How does a binder grip a helical surface where leucines and a proline lie among arginines, lysine and glutamates? It has to cover the greasy groups without stranding the charged ones away from water or a partner. That is the problem this site on a CHP02436-containing protein from Cyanobacteriota poses for a nanobody.

The target sequence: MNQQQHITDRTFNFAVRIVNLCKILDEKPGVGRVLYKQLIRSGTSIGANVEESQSAQSKADFVSKLQIALKEAKETKYWLRILVTTSIVEEHKLLPLITENEEIIKVLAAIVVKTKQNQSS

The starting nanobody: EVQLVESGGGLVQAGGSLRLFCAASGFTVSSSYMAWLRQAPGKRREWVALILPYGTTNYAKSVKDRFTISRDNAKNTVSLQMNSLKPEDTAIYFCAKYDDYWDFDDYSWGQGTQVTVSS

The predicted pose of the binder on its target:
């Protein structure tokens, strides 16, 4: 499906942006160096699970992988909100990542719902 | 080299409309995170509107439902339609391209275009 191809590329590009942010957080002393370790794991796991879903052996397996990706996307949103709320990173600098993260959550949720409904493909 | 040129600013009465334009060169707007920001005298720059490569838009609460960001991929331009303008919208408006660097000074900025809304 075209939407599934877009989400694979989209979540990969998002992971790259997360890694670049975490490189900057790693360079600065303070709690950001601790927090980025959680952010990088969750932020890169989204795309990793989406990639795994492309090799799923069943619809149930596919949904399971995408639900893990969705969980990781929600966790990533949590870490980004902490960075902004604590002023470790200014809000406007993270806004593109936060907006994209929210969109990825919506897209993943929609794919899961449509796949479970799988009544009219 | 990245260049951004804003235009379309001017003086308008409250309740009026303006359309701002941003001509981009040195990169493709359709594959970039593009934004409009504004800075009123004596205040910090604030975010106004954002458009993602996949077409999703986002707006500051103060301008939601009044402003619309859009792009023209053929002309490599971004625009901001501003309706129901208020005196508090008075500011220099900047077109910006986000990049992968998280230092705000690494943003690509235009020179800005002045919008003045009279009461």
């Amino acid at each position: 499906m075209n939407q599934q191809q877009h989400i694979t590329d989209r979540t990969f590009n998002f992971a790259v942006r997360i890694v670049n942010l975490c490189k900057i957080l790693d360079e600065k002393p303070g709690v950001g160096r601790v927090l980025y370790k959680q952010l990088i794991r969750s932020g890169t796991s989204i795309g990793a699970n989406v990639e795994e879903s492309q090799s799923a052996q069943s619809k149930a397996d596919f949904v399971s992988k995408l639900q893990i990706a969705l969980k990781e996307a929600k966790e990533t949103k949590y870490w980004l909100r902490i960075l902004v709320t604590t002023s470790i990173v200014e809000e406007h600098k993270l806004l593109p990542l936060i907006t994209e993260n929210e969109e990825i959550i919506k897209v993943l949720a929609a794919i899961v719902v449509k796949t479970k409904q799988n009544q009219s493909s | 080299e990245v260049q951004l040129v804003e235009s379309g600013g001017g003086l308008v009465q409250a309740g009026g409309s303006l359309r701002l334009f941003c001509a981009a060169s040195g990169f493709t707007v359709s594959s970039s995170y593009m934004a409009w920001l504004r800075q009123a005298p004596g205040k910090r720059r604030e975010w106004v509107a954002l458009i993602l490569p996949y077409g999703t838009t986002n707006y500051a609460k103060s301008v939601k439902d009044r402003f619309t960001i859009s792009r023209d991929n053929a002309k490599n331009t971004v625009s901001l339609q501003m309706n129901s303008l208020k005196p508090e919208d008075t500011a220099i408006y900047f077109c910006a391209k986000y990049d992968d660097y998280w230092d705000f000074d690494d943003y690509s900025w235009g020179q800005g275009t002045q919008v003045t809304v009279s009461s």

All structures and binding effects here are inferred by computation, not observed in experiments. Residues are numbered sequentially along each chain, not by an antibody scheme. Every mutation is in the nanobody, and each mutant is compared with the parent, the best design so far.

D100G, in CDR3, is predicted to be deleterious. The parent's aspartate forms a salt bridge with target R17, and glycine gives up that charge while loosening the backbone. The mutant has no reliable modelled pose, so the lost bridge is only a likely cause.

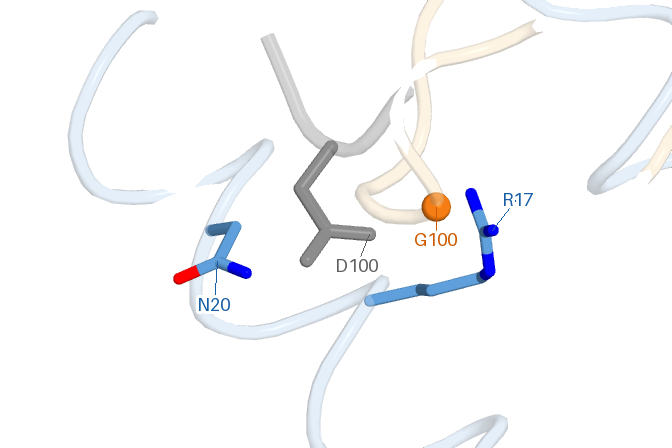
D100G laid onto the parent's pose near target R17 and N20, with the old side chain gray, the new residue orange and target residues blue. Throughout, dashed lines are the polar contacts of just the one model drawn; the description keeps to bonds found in a majority of the models.

L52G, in CDR2, decreases predicted affinity. The leucine rests against target T99 and E100, which glycine has no side chain to reach. That loss may matter, though the mutant cannot be placed with confidence.

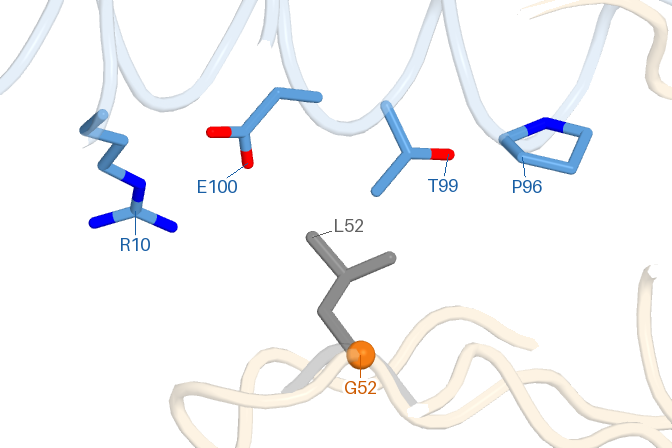
L52G laid onto the parent's pose, beside target R10, P96, T99 and E100.

Y33V, in CDR1, is predicted to be neutral. Tyrosine touches target R17 and P96, while the smaller valine keeps only P96. New contacts from binder L52 to target P96 and binder W102 to target N20 may compensate. As with every tie, the parent stays.

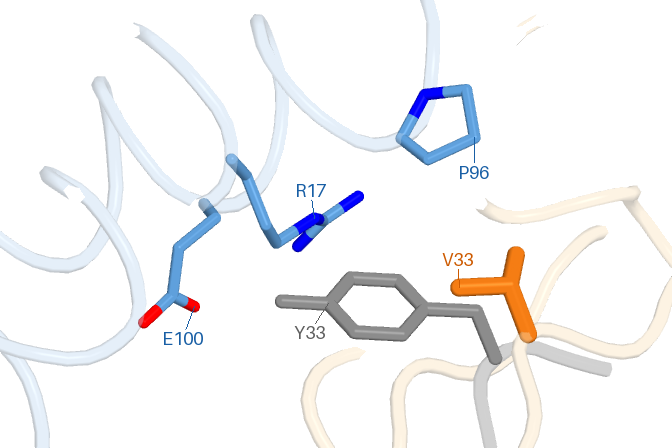
Y33V with target R17, P96 and E100.

T56S/W102Y, spanning CDR2 and CDR3, leaves predicted affinity about the same. Serine keeps threonine's contact with target E103 and hydrogen-bonds to both it and target R10. Tryptophan lies against target L21, K93, L94 and L97, whereas tyrosine merely grazes target I24. The polar gains could offset the lost packing, or neither may count for much.

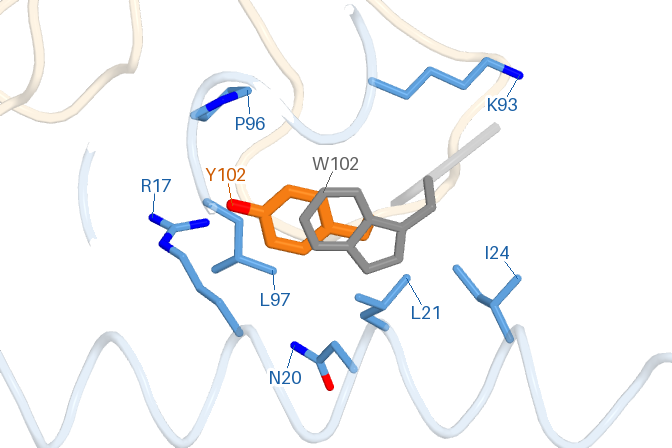
W102Y among target residues including L21, I24, K93 and L97.

With L52M/Y98D, predicted affinity decreases sharply. In the parent, L52 meets target T99 and E100, while Y98, in CDR3, leans on target P96 and hydrogen-bonds to the backbone of target H92. Replacing that ring with a short acid looks costly, but no dependable pose emerges and neither mutation can be singled out.

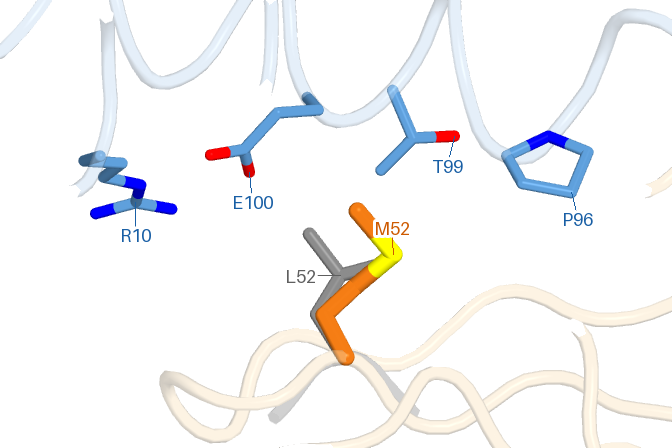
L52M with target R10, P96, T99 and E100.

Y33H is predicted to be neutral. Histidine preserves tyrosine's contacts with target R17 and P96, and binder L52 also reaches that proline. A smaller ring apparently does the same job.

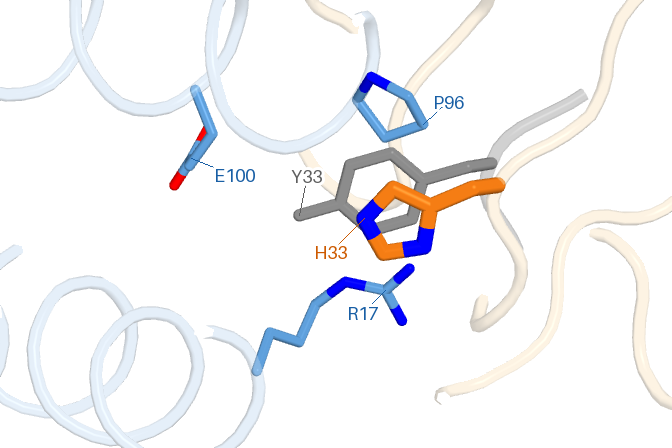
Y33H beside target R17, P96 and E100.

D100H is predicted to be deleterious. Histidine cannot supply the negative charge that pairs with target R17, and the binding mode becomes uncertain. Since both glycine and histidine fall short, the acid itself probably matters.

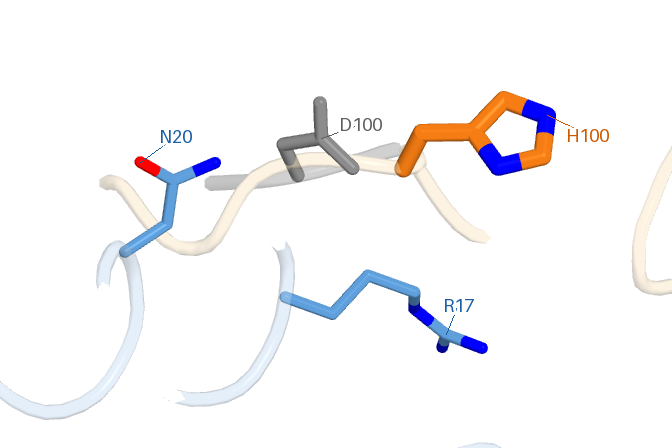
D100H with target R17 and N20.

Y33D increases predicted affinity. Where tyrosine simply lies against target R17, aspartate forms a salt bridge, and it still touches target P96. Binder L52 and W102 pick up target P96 and N20, respectively, but they also do so in the neutral valine mutant. That comparison points to charge pairing as the source of the gain. Y33D becomes the parent.

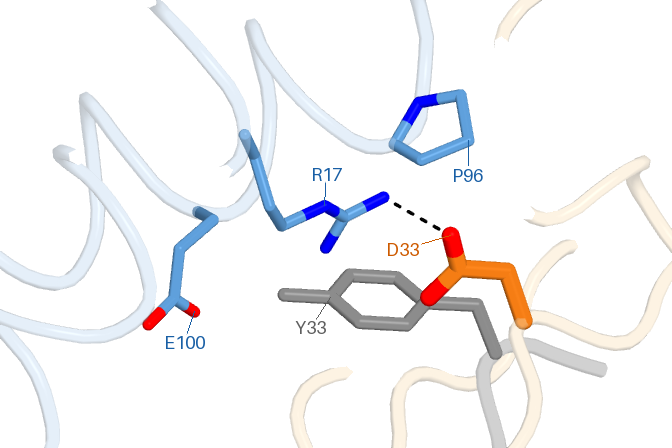
Y33D with target R17, P96 and E100.

T56S alone is predicted to be neutral. In this parent threonine already hydrogen-bonds to target R10 and touches target E103, and serine does both, so the methyl group seems dispensable. Elsewhere, binder W102 gains target I24 and binder Y107 loses target H92.

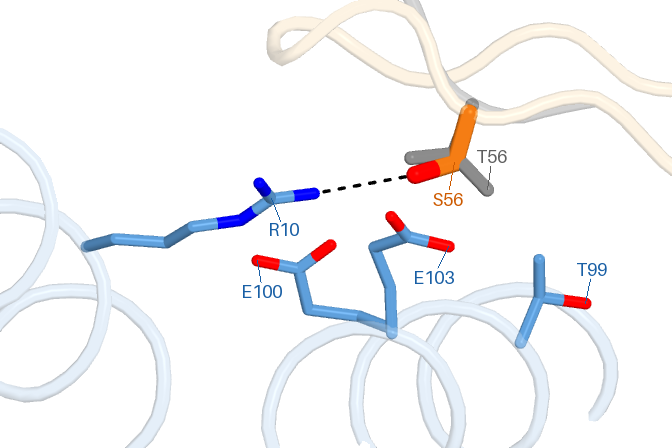
T56S with target R10, T99, E100 and E103.

Predicted affinity decreases with Y98G/W102Y. Glycine gives up the hydrogen bond to the target H92 backbone and the packing against target K93 and P96. The new tyrosine keeps target N20 and L21 but trades L94 and L97 for I24. Binder Y101 picks up target R17 and L97, apparently without making up the difference, while binder Y107 loses target H92. This pair alone cannot show which mutation is responsible.

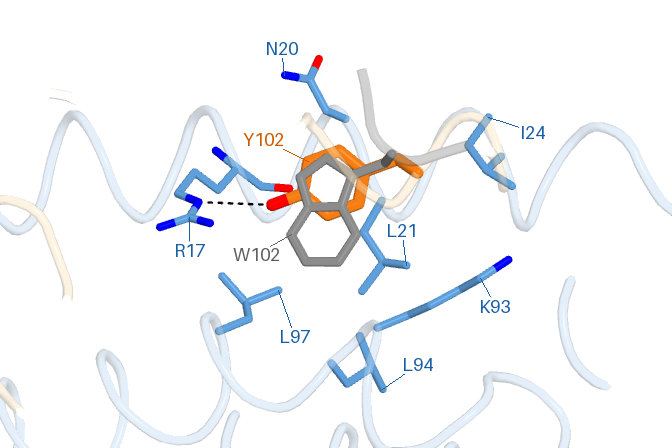
W102Y in the double mutant, with target residues including N20, L21, I24 and L97.

F104I, in CDR3, makes little difference to predicted affinity. Phenylalanine touches target L21, I24, V89 and K93, with a backbone hydrogen bond to that lysine, yet isoleucine holds no lasting contact. The contacts do not explain why so much can go at so little cost.

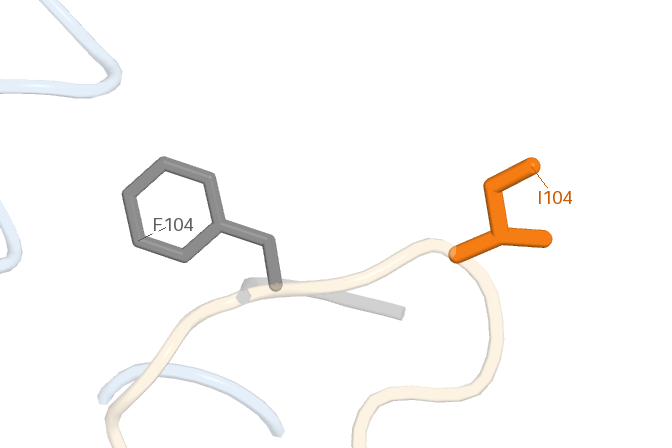
F104I, with the parent laid onto the mutant's pose and no target residue near enough to draw.

N58D, in CDR2, is predicted to be strongly deleterious. Asparagine sits against target T99 and hydrogen-bonds to it, while the mutant finds no convincing pose. Aspartate has nearly the same shape, but lacks a side-chain hydrogen-bond donor and brings negative charge toward a glutamate-rich stretch of helix. Either could account for the drop.

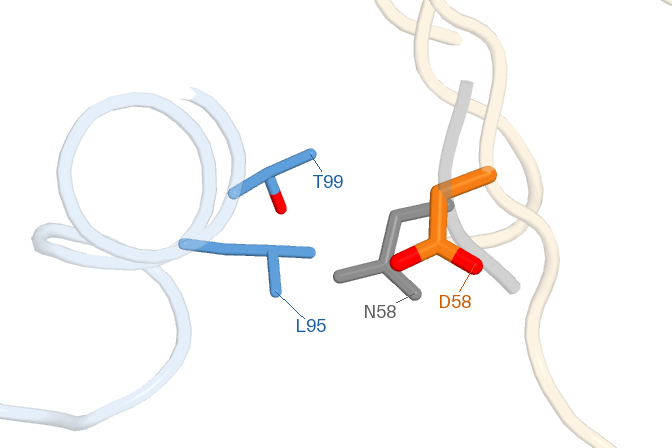
N58D with target L95 and T99.

W102Y by itself is predicted to be neutral. Tyrosine retains target L21 and L97, lets go of N20 and L94, and adds a hydrogen bond to target R17. Because this mutation is tolerated in the same parent, Y98G is the likelier cause of the decline in Y98G/W102Y.

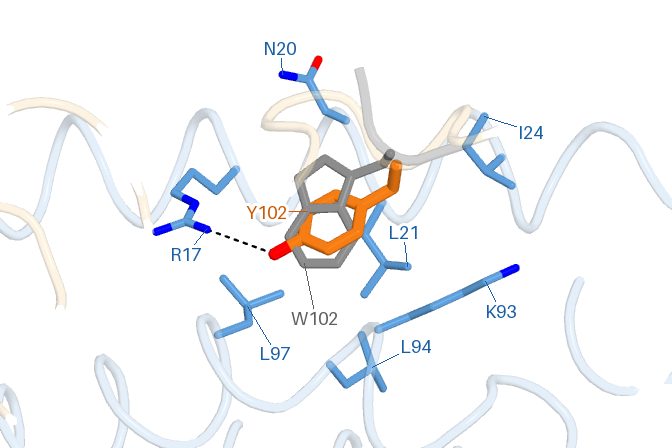
W102Y alone, with target residues including R17, L21, L94 and L97.

N58Q decreases predicted affinity. Glutamine keeps both the hydrogen bond and the packing at target T99, although binder Y98 loses touch with target K93. Preserving that bond with a longer amide may nudge the nanobody out of position.

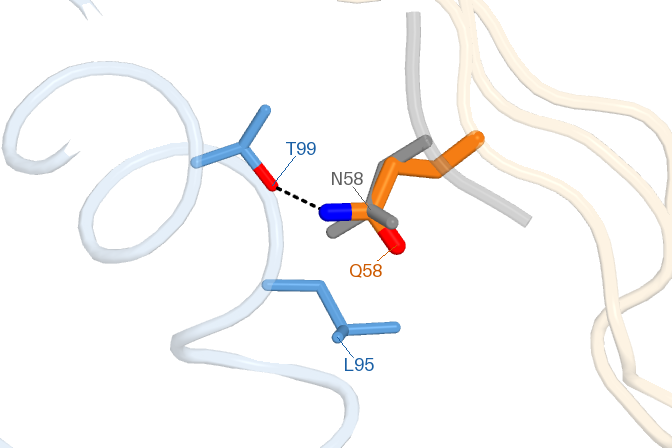
N58Q beside target L95 and T99.

D33Y/Y98F brings a large decrease in predicted affinity. Restoring tyrosine removes a salt bridge to target R17, and phenylalanine lacks the hydroxyl that can bond to the target H92 backbone. The loss is greater than the earlier gain from Y33D, hinting that the hydroxyl matters too, but the pose is unreliable and Y98F is not tested alone.

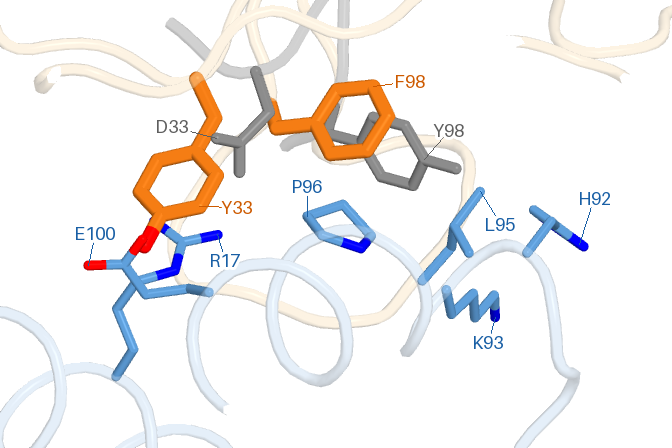
D33Y/Y98F with target residues including R17, H92, K93 and P96.

L52N is predicted to be beneficial. Leucine's packing against target P96, T99 and E100 gives way to a hydrogen bond with that glutamate. An amide plausibly suits this charged neighbor better than a hydrocarbon does, while glycine offers it nothing. Binder Y54 now touches target E100 as well, and framework W47 hydrogen-bonds to target E91 and meets target H92. The parent now carries Y33D/L52N.

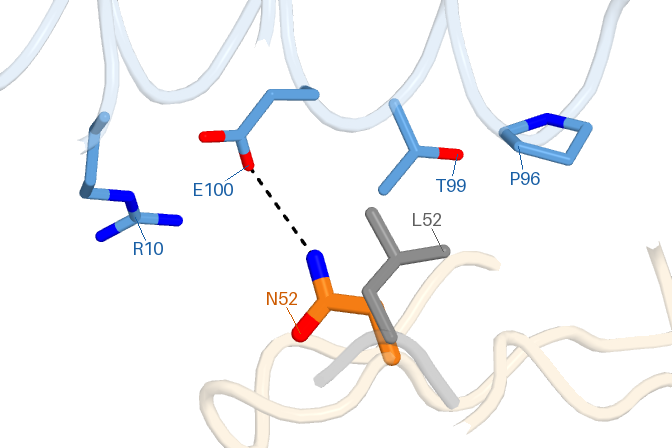
L52N with target R10, P96, T99 and E100.

N58R leaves predicted affinity essentially unchanged. Arginine loses the hydrogen bond to target T99 but still lies against it, reaches target L95 and forms a salt bridge with target E102. These additions, which glutamine does not make, may balance the cost of a longer side chain. Asparagine stays.

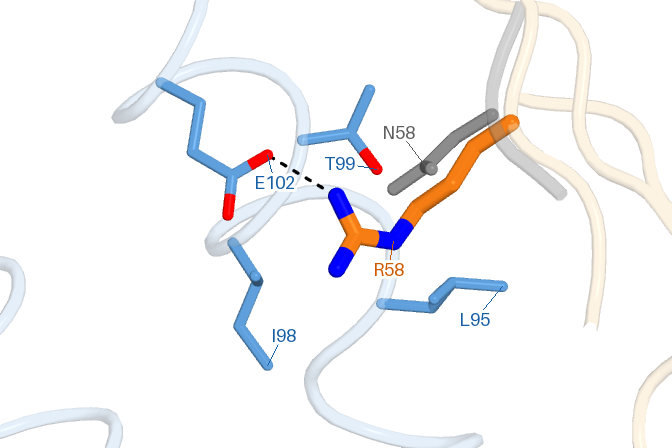
N58R with target L95, I98, T99 and E102.

W102E/Y107F, both in CDR3, increases predicted affinity. The parent's tryptophan touches target R17, N20, L21 and L97, while the glutamate has no steady partner. Binder position 107 goes the other way, from a disengaged tyrosine to a phenylalanine resting on target H92 and K93. Binder Y101 also gains target L97 and a hydrogen bond to the target K93 backbone, and the backbone of binder D99 bonds to target R17. The loop seems to settle differently, though neither mutation can take the credit alone. Both are kept.

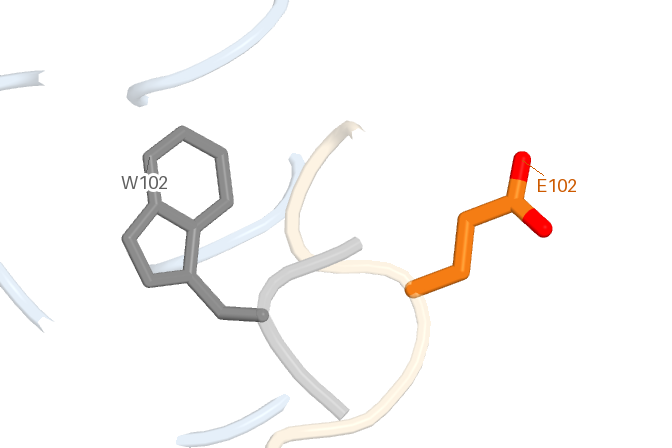
W102E, with the parent laid onto the mutant's pose and no target residue near enough to draw.

The best design in the series is therefore Y33D/L52N/W102E/Y107F. Its predicted affinity ranks far above that of the starting nanobody, and its interface is modelled with moderate confidence.

Its sequence: EVQLVESGGGLVQAGGSLRLFCAASGFTVSSSDMAWLRQAPGKRREWVALINPYGTTNYAKSVKDRFTISRDNAKNTVSLQMNSLKPEDTAIYFCAKYDDYEDFDDFSWGQGTQVTVSS

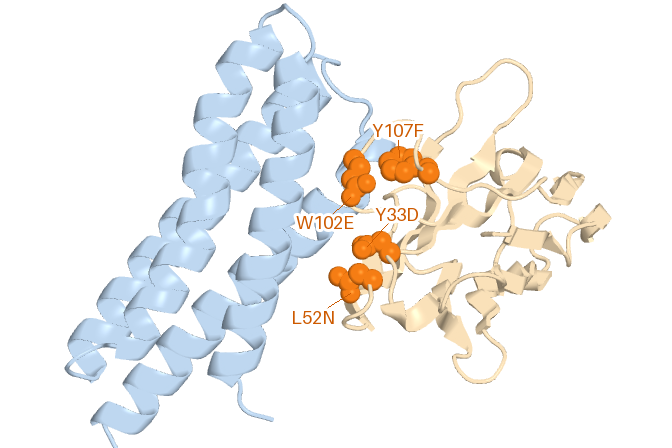
The final complex, with the target pale blue, the nanobody pale orange and side chains that differ from the start as orange spheres.

For this target, the predictions favor acids at binder positions 33 and 100, both paired with target R17. Along the helix bearing target T99 and E100 they favor short, neutral amides, binder N58 and N52. Binder position 98 appears to need tyrosine, with a ring for target P96 and a hydroxyl for the target H92 backbone, although that evidence comes entirely from double mutants. Around these anchors, binder W47 and L50 cover target L95, and CDR3 does best with E102 and F107 together.

The predictions argue against removing the acid at binder position 100, replacing Y98, cutting position 52 back to glycine, or putting aspartate or glutamine at 58. They accept serine or threonine at 56 and do not require the large rings at 102 or 104, despite their broad contacts. Here, matching charges and hydrogen-bond partners appears to count for more than bulk.